A binder at this site on dihydrofolate reductase from a Chitinophagaceae bacterium faces a mixed chemical problem: nonpolar side chains on the target's helices lie among acidic and basic groups, so covering the former means accommodating the latter. The binder is a 77-residue miniprotein, edited in steps. All structures and binding outcomes are predictions from modeled interfaces, not measurements.

Target sequence: MIILAAAAGKNNELGRESGVPLWDLPDEYARFRKSIIGHPIIIGRKSYDVIKEPLKGSLNIVITHNKDYNGNGALVVHSLEEALEKVKTEKIIYIIGGGYIFEMALPIADRIEISRIDASFPEATAFFPAFSTNEWTLLSSSKHGIDLRHKYAFTYEVWERKNRILSI

Starting binder sequence: MKKLTFEELRKMVKEDGGLIREFYLRTGKLTLKDEESRKILEELFEERGYTPEQKERPYNAIKYLSGELYDEDDDDF

Folding the sequences together gives this model.
């Protein structure tokens, strides 16, 4: 099972060129970190540069075209195909961004776990790909309101790709 | 061989994503380096009625996903 895991604004905003976060949502981040424990994660080099070191509890696989990239404890690969080959025996695989990686992986993803932030971020330069409700079914939705630690409300959504009629 | 931009990849995924997914489901791969994978892609083209002009995009998309085509000036992999 291949899962795209993201948080995005109303207009699919993921981040900005500086790498400075667009939001700070500790409960969303904690939920995400818990979900990936014991499962490999696939991340693009630009997003990995922002976190600087492997996320604990998971095998981290970094995709880059740079043959000399130092993964700093992450496994370095040079294509999406190579990343998937490294984890082909795994039951659950998380793809955690950025926008370029999500775009490439959307055709092969089985689930989307996305926190939809109830705000717009005009400074964004990276975006989550649009996906159609003709191809994807909402399995669950869980709202989190504004509080002392959360400037924005958000809704945690789990989407599953619709069944194909032709399976043989 | 021509390098792809991010915008070109977005267009390919948007227009041919269903074929790319079916290719992945049948082969377990995102590469055209082996003859069996190339044969399966040609079978998919025939099933879906692709014209010769329409075949170029999914070929290039799969080559990008395997690392054969990429934008050297934009390492957003």
């Amino acid at each position: 099972m291949i899962i795209l895991a993201a948080a995005a604004g109303k207009n699919n905003e993921l981040g900005r060129e500086s790498g400075v976060p667009l939001w700070d949502l500790p409960d969303e981040y904690a939920r995400f970190r818990k979900s990936i424990i014991g499962h490999p994660i696939i991340i693009g080099r630009k997003s990995y540069d922002v976190i600087k070191e492997p996320l604990k509890g998971s095998l981290n696989i970094v995709i880059t075209h740079n043959k000399d990239y130092n993964g700093n404890g992450a496994l370095v690969v040079h294509s999406l195909e190579e990343a998937l080959e490294k984890v082909k025996t795994e039951k659950i695989i998380y793809i955690i961004g950025g926008g370029y990686i999500f775009e490439m992986a959307l055709p092969i993803a089985d689930r989307i776990e996305i926190s939809r932030i109830d705000a717009s971020f005009p400074e964004a330069t990276a975006f989550f790909p649009a996906f159609s409700t003709n191809e994807w079914t909402l399995l669950s939705s869980s709202k989190h309101g504004i509080d002392l630690r959360h400037k924005y409300a958000f809704t945690y959504e789990v989407w599953e790709r619709k069944n194909r009629i032709l399976s043989i | 061989m021509k390098k792809l931009t991010f915008e070109e990849l977005r267009k390919m995924v948007k227009e041919d994503g269903g074929l790319i997914r079916e290719f992945y489901l049948r082969t377990g791969k995102l590469t055209l380096k082996d003859e069996e994978s190339r044969k399966i892609l040609e079978e998919l083209f025939e099933e879906r009625g692709y014209t010769p002009e329409q075949k170029e995009r999914p070929y290039n998309a799969i080559k990008y996903l395997s690392g054969e085509l990429y934008d050297e000036d934009d390492d957003d992999f």

Step 1 applies p.Phe6His/p.Arg21Leu/p.Tyr70Asn/p.Asp76Tyr to the starting binder. In the first helix, Phe6 rests on target Tyr100, while Arg21 hydrogen-bonds to the backbone of target Pro107 and Ala109 and pairs with Asp110. In the tail, Tyr70 touches target His65 and Asp76 pairs with Lys46. The variant's affinity is estimated to be far lower than that of the starting design. No reliable pose emerges, and the loss cannot be assigned to any one edit.

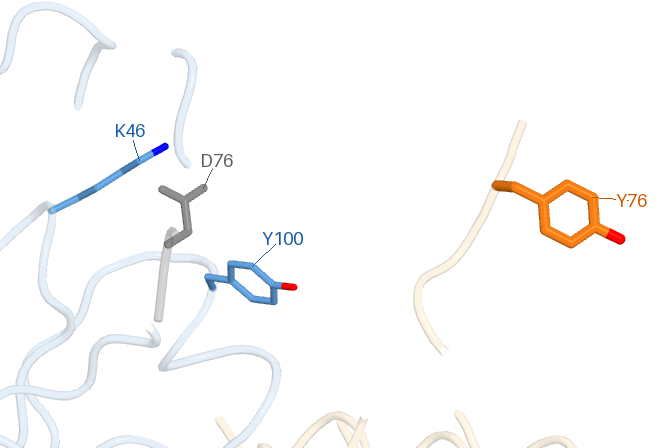
The p.Asp76Tyr edit, laid onto the earlier pose near target Lys46 and Tyr100, with the old side chain gray, the new one orange and target residues blue. In every panel, a dashed line is a polar contact in that particular model; only those that persist from model to model count as bonds in the text.

Step 2 makes two loop edits, p.Leu30Val/p.Asp75Glu. Leu30 lies against target Leu80, Glu81 and Ile108; Asp75 forms a salt bridge with target Arg45 and hydrogen bonds with Thr64 and the His65 backbone. Under these edits, predicted binding is better, and both are carried forward. Val30 contacts only target Glu81, adding a backbone hydrogen bond, and Glu75 pairs with Lys46. The longer acid may suit that lysine, although either edit could supply the gain.

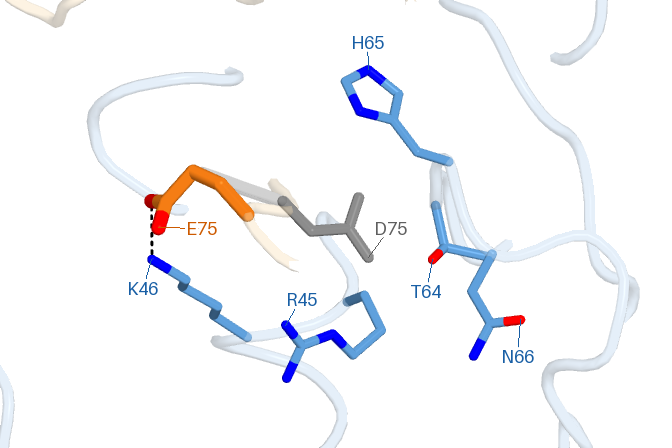
The p.Asp75Glu edit with target Arg45, Lys46, Thr64, His65 and Asn66.

Step 3 is p.Arg10Lys/p.Glu72Asp. Arg10, in the first helix, packs and forms a salt bridge with target Glu103; Glu72, in the tail, has no steady partner. The variant is thought to be about as able to bind as the best design so far, and is not adopted. Lys10 keeps the packing without the salt bridge, suggesting that this ion pair is dispensable, and Asp72 only grazes target Lys67.

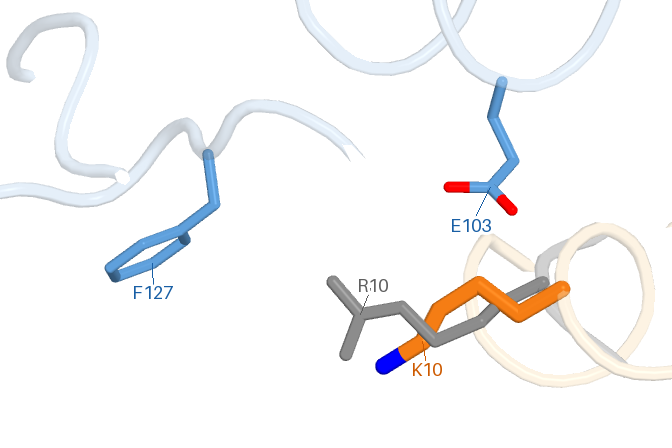
The p.Arg10Lys edit with target Glu103 and Phe127.

Step 4 is p.Tyr24Ile/p.Val30Glu. Tyr24, in the first helix, covers target Ile2 and Ile108, and Val30 adjoins target Glu81. The modeled complex is likely far looser than with the best design so far, and the edits are dropped. Without a dependable pose, the reasons are conjectural: isoleucine may lack the ring's reach, and Glu30 may repel target Glu81.

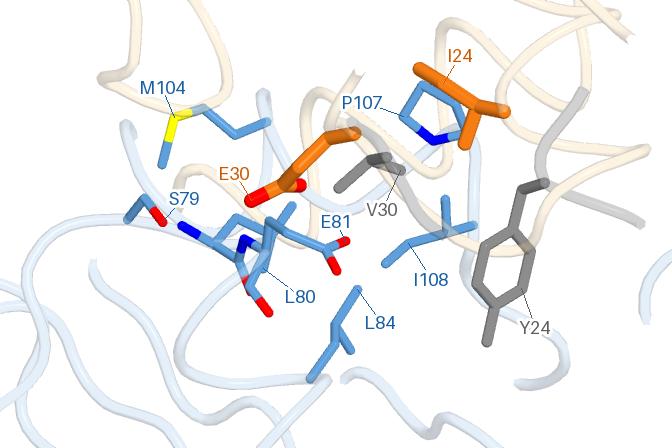
The p.Val30Glu/p.Tyr24Ile edits, laid onto the earlier pose near target Leu80, Glu81, Leu84 and Ile108.

Step 5 alters the first helix with p.Leu9Phe/p.Gly18Ser. Leu9 touches target Tyr100, Glu103 and Met104, whereas Gly18 has no lasting contact. The expected effect on affinity is beneficial, and this becomes the best design so far. Phe9 packs only against target Met104, which binder Phe6 now also reaches; Ser18 remains free of the target. Aromatic rings often pack well on methionine, but serine could also help by steadying the helix.

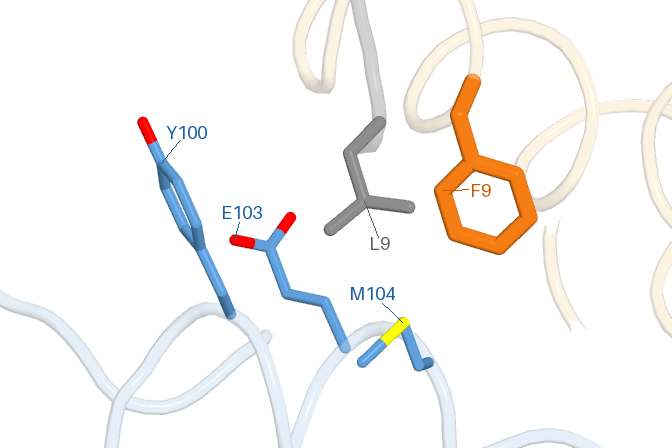
The p.Leu9Phe edit with target Tyr100, Glu103 and Met104.

Step 6 is p.Arg21Leu/p.Tyr24Arg. Arg21 engages target Asp110 and the Pro107 and Ala109 backbone, despite lying near the positive Arg161; Tyr24 sits on target Ile2 and Ile108. Affinity is estimated to be far lower than that of the best design so far, which stands. Leu21 touches target Ile108 and Arg161 but makes no polar bonds. Arg24 keeps the tyrosine's partners and takes over the Asp110 salt bridge, yet binder Arg10 and Ile20 lose packing. Relocating the charge apparently cannot replace the original arrangement.

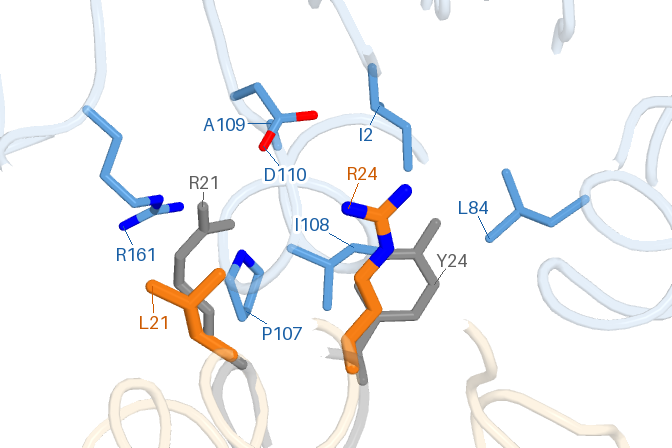
The p.Arg21Leu/p.Tyr24Arg edits with target Ile2, Pro107, Ile108, Asp110 and Arg161.

Step 7 is p.Glu15Lys/p.Val30Leu/p.Pro58Ala/p.Tyr59Lys. Only Val30 has a steady partner, target Glu81; position 15 is in the first helix, and 58 and 59 are in the third. With these edits, binding is predicted to be better, and all four are kept. The restored Leu30 spans target Leu80, Glu81, Leu84 and Ile108, while the other three still make no stable contact. Fuller coverage of the nonpolar patch is a plausible cause, as is removing a proline from a helix. The result also hints that Glu75 was the useful edit in step 2.

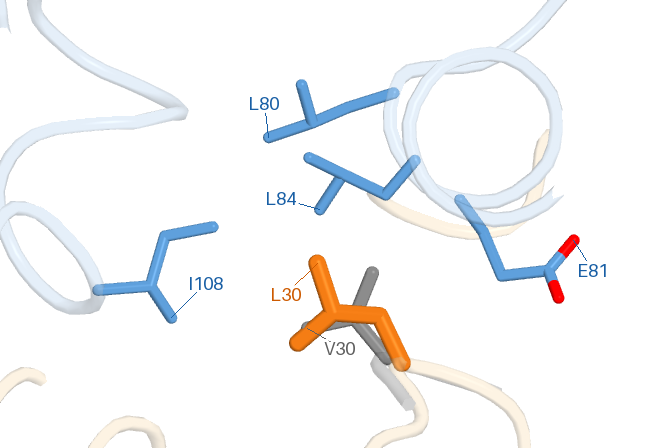
The p.Val30Leu edit with target Leu80, Glu81, Leu84 and Ile108.

Step 8 changes the tail with p.Glu72Gly/p.Asp76Glu. Glu72 has no steady partner, but Asp76 by now pairs with target Arg45 and hydrogen-bonds to Thr64 and the His65 backbone. The variant is thought to be much less able to bind and is set aside. Glu76 moves onto target Tyr100, and Gly72 merely brushes His65. Binder Asp74 takes up bonds to Arg45 and Thr64, while Tyr70 and Glu75 lose contacts. The longer acid, the flexible glycine or both may put the tail out of register.

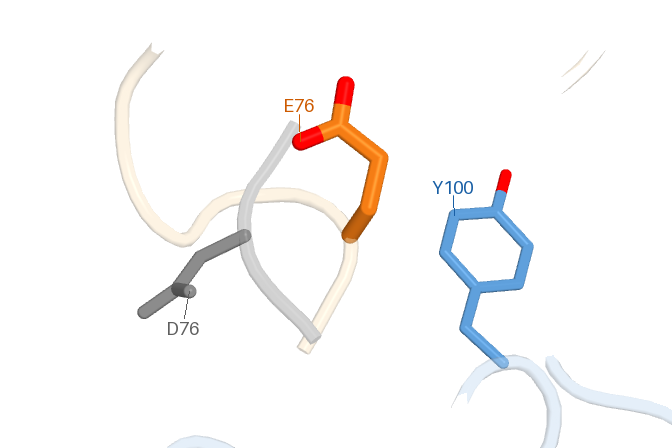
The p.Asp76Glu edit near target Tyr100, with the old binder laid onto the new pose.

Step 9 is p.Gly17Lys/p.Arg21Lys/p.Leu25His/p.Asp74Asn. Arg21 bonds to target Asp110 and the Ala109 backbone. Nearby, Gly17 grazes target Pro107 and Leu25 has no regular contact; Asp74, in the tail, skims target His65. The complex is predicted to be far looser, so the edits are discarded. Lys17 gains packing on target Pro107 and a salt bridge with Glu135, and His25 and Asn74 add no contacts. Lys21 loses both of the arginine's polar bonds yet stays near target Arg161, suggesting that positive charge alone is insufficient here.

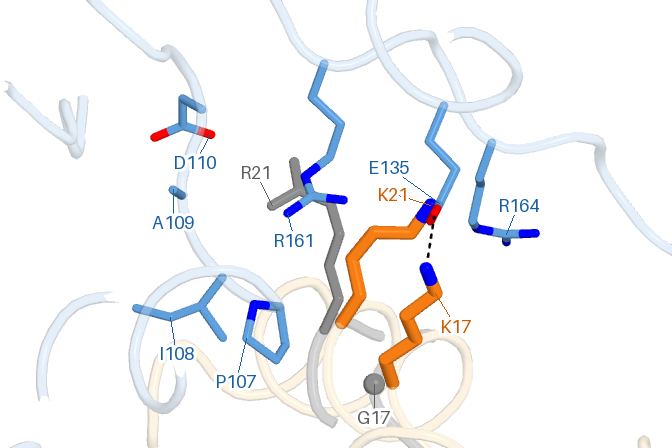
The p.Arg21Lys/p.Gly17Lys edits with target Pro107, Ala109, Asp110, Glu135 and Arg161.

Step 10 is p.Tyr24Leu/p.Glu75Leu. Tyr24 now covers target Ile2, Leu84 and Ile108, and Glu75 pairs with target Lys46. The expected effect on affinity is strongly detrimental, and neither edit is retained. Leu24 reaches only Ile108, Leu75 loses the salt bridge, and binder Ile20, Arg21 and Leu30 each give up a contact. Reduced nonpolar coverage and the missing charge could both contribute.

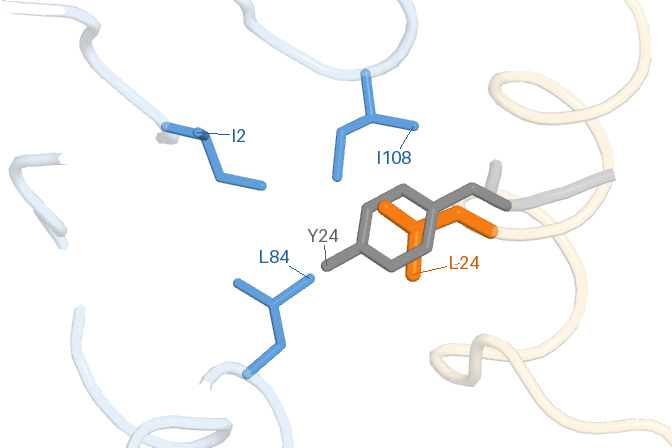
The p.Tyr24Leu edit with target Ile2, Leu84 and Ile108.

Step 11 is p.Lys11Glu/p.Glu35Pro/p.Leu41Ala/p.Lys55Arg, at positions spread over all three helices, none in steady contact with the target. Affinity is estimated to be close to that of the best design so far, which remains in place. The new residues also stay off the interface, probably explaining why even a charge reversal and a proline are tolerated.

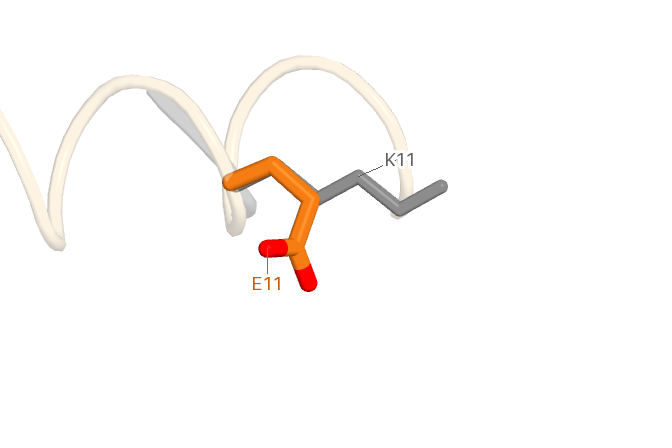
The p.Lys11Glu edit, with no target residue near enough to be drawn.

Step 12 is p.Phe9Val/p.Glu72Tyr. Phe9 rests on target Met104, and Glu72 has no fixed partner. Under this pair, predicted binding is far worse, and the variant is dropped. Val9 no longer reaches the target. Tyr72 settles on target His65, while binder Asp76 loses its packing there and Phe77 loses a backbone hydrogen bond to target Arg45. A gap at position 9 and crowding in the tail are both possible causes.

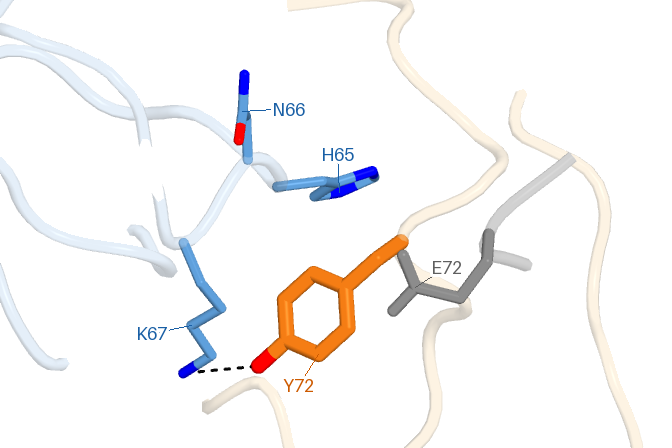
The p.Glu72Tyr edit with target His65, Asn66 and Lys67.

Step 13 is p.Phe9Trp/p.Val13Ala/p.Arg21Gln/p.Glu75His. Phe9 contacts target Met104, and Val13, a helical turn away, contacts Pro107; Arg21 and Glu75 pair with target Asp110 and Lys46, respectively. The variant is thought to be less able to bind and is not kept. Trp9 touches target Glu103 and Met104, but Ala13 falls short of Pro107. Gln21 keeps packing without polar bonds, and His75 only skims target Arg45 and His65. Losing two salt bridges may explain the decline, leaving the merit of tryptophan unresolved.

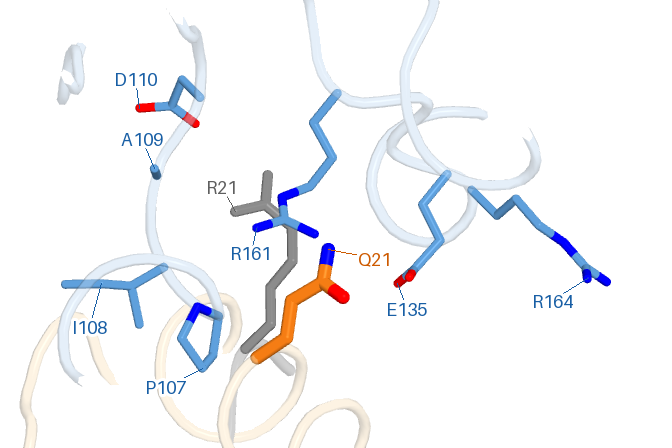
The p.Arg21Gln edit with target Pro107, Ala109, Asp110 and Arg161.

Step 14 makes the loop edits p.Gly28Ser/p.Leu30Ile/p.Gly67Arg/p.Asp71Glu. Leu30 lies on target Leu80, Glu81, Leu84 and Ile108, while Gly28 has no steady contact. Gly67 grazes target His78 and Ser79, and Asp71 grazes His65. The modeled complex is likely far looser, and the edits are abandoned. No trustworthy pose is available to explain this. Replacing two glycines may strain the loops; branching at position 30 is a less convincing cause, since valine was accommodated.

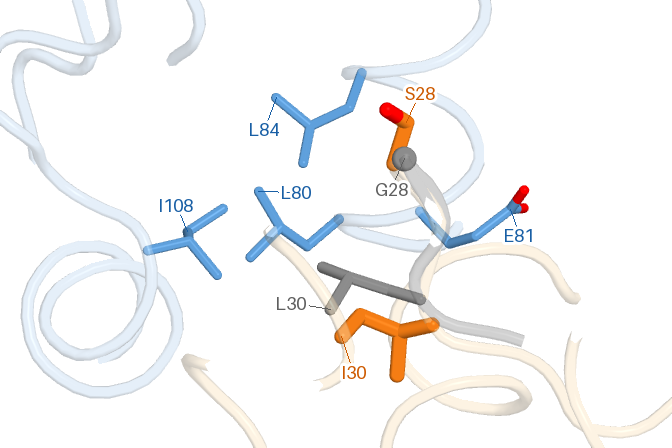
The p.Leu30Ile/p.Gly28Ser edits, laid onto the earlier pose near target Leu80, Glu81, Leu84 and Ile108.

Step 15 is p.Arg21Val/p.Tyr70Arg. Arg21 bonds to target Ala109 and Asp110; Tyr70 lies against target His65 and Ser79 and hydrogen-bonds to the His78 backbone. The expected effect on affinity is strongly detrimental, and the best design so far stands. The pose is uncertain, but valine cannot make the arginine's side-chain bonds, and Arg70 may replace the ring's packing poorly.

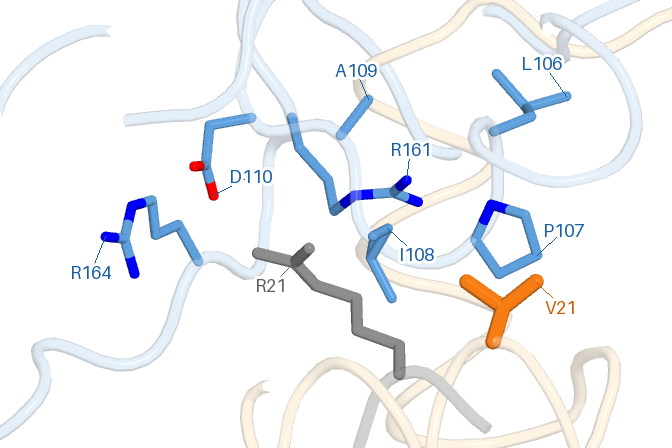
The p.Arg21Val edit, laid onto the earlier pose near target Pro107, Ala109, Asp110 and Arg161.

The best design overall comes from step 7 and carries p.Leu9Phe/p.Glu15Lys/p.Gly18Ser/p.Pro58Ala/p.Tyr59Lys/p.Asp75Glu relative to the start. It is predicted to bind far better, with a confidently modeled interface.

Final binder sequence: MKKLTFEEFRKMVKKDGSLIREFYLRTGKLTLKDEESRKILEELFEERGYTPEQKERAKNAIKYLSGELYDEDDEDF

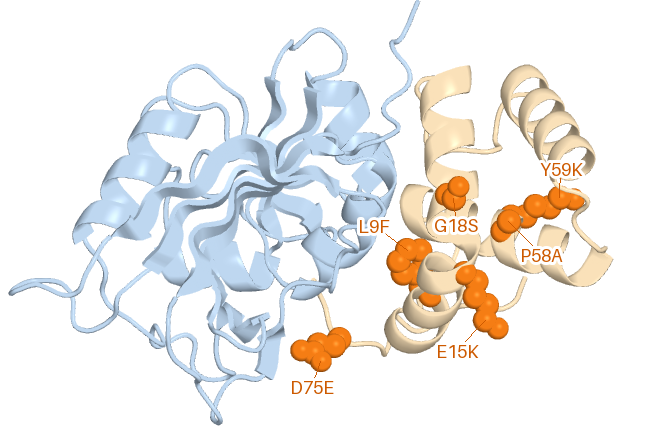
The whole final complex, with the target pale blue, the binder pale orange and side chains that differ from the start as orange spheres.

The predictions favor broad nonpolar coverage bordered by well-placed charges, though no edit is tested alone. On the binder, they favor phenylalanines at 6 and 9 over target Met104, Val13 and Ile20 against target Pro107, and Tyr24 with Leu30 across the patch around target Leu84 and Ile108. Position 21 appears to need arginine to engage both target Asp110 and the Ala109 backbone, whereas position 10 accepts lysine. In the tail, the models favor Tyr70 beside target His65, glutamate at 75 for target Lys46 and the shorter aspartate at 76 for target Arg45. Binder Leu65 and Phe77, never edited, add backbone hydrogen bonds and further packing on target Met104. The changes to avoid, judging by the predicted losses, are replacing Arg21 or Tyr24, putting a small side chain at 9 or an acid at 30, removing the tail's paired acids, and disturbing the loop glycines. Helical positions away from the interface appear to allow more freedom.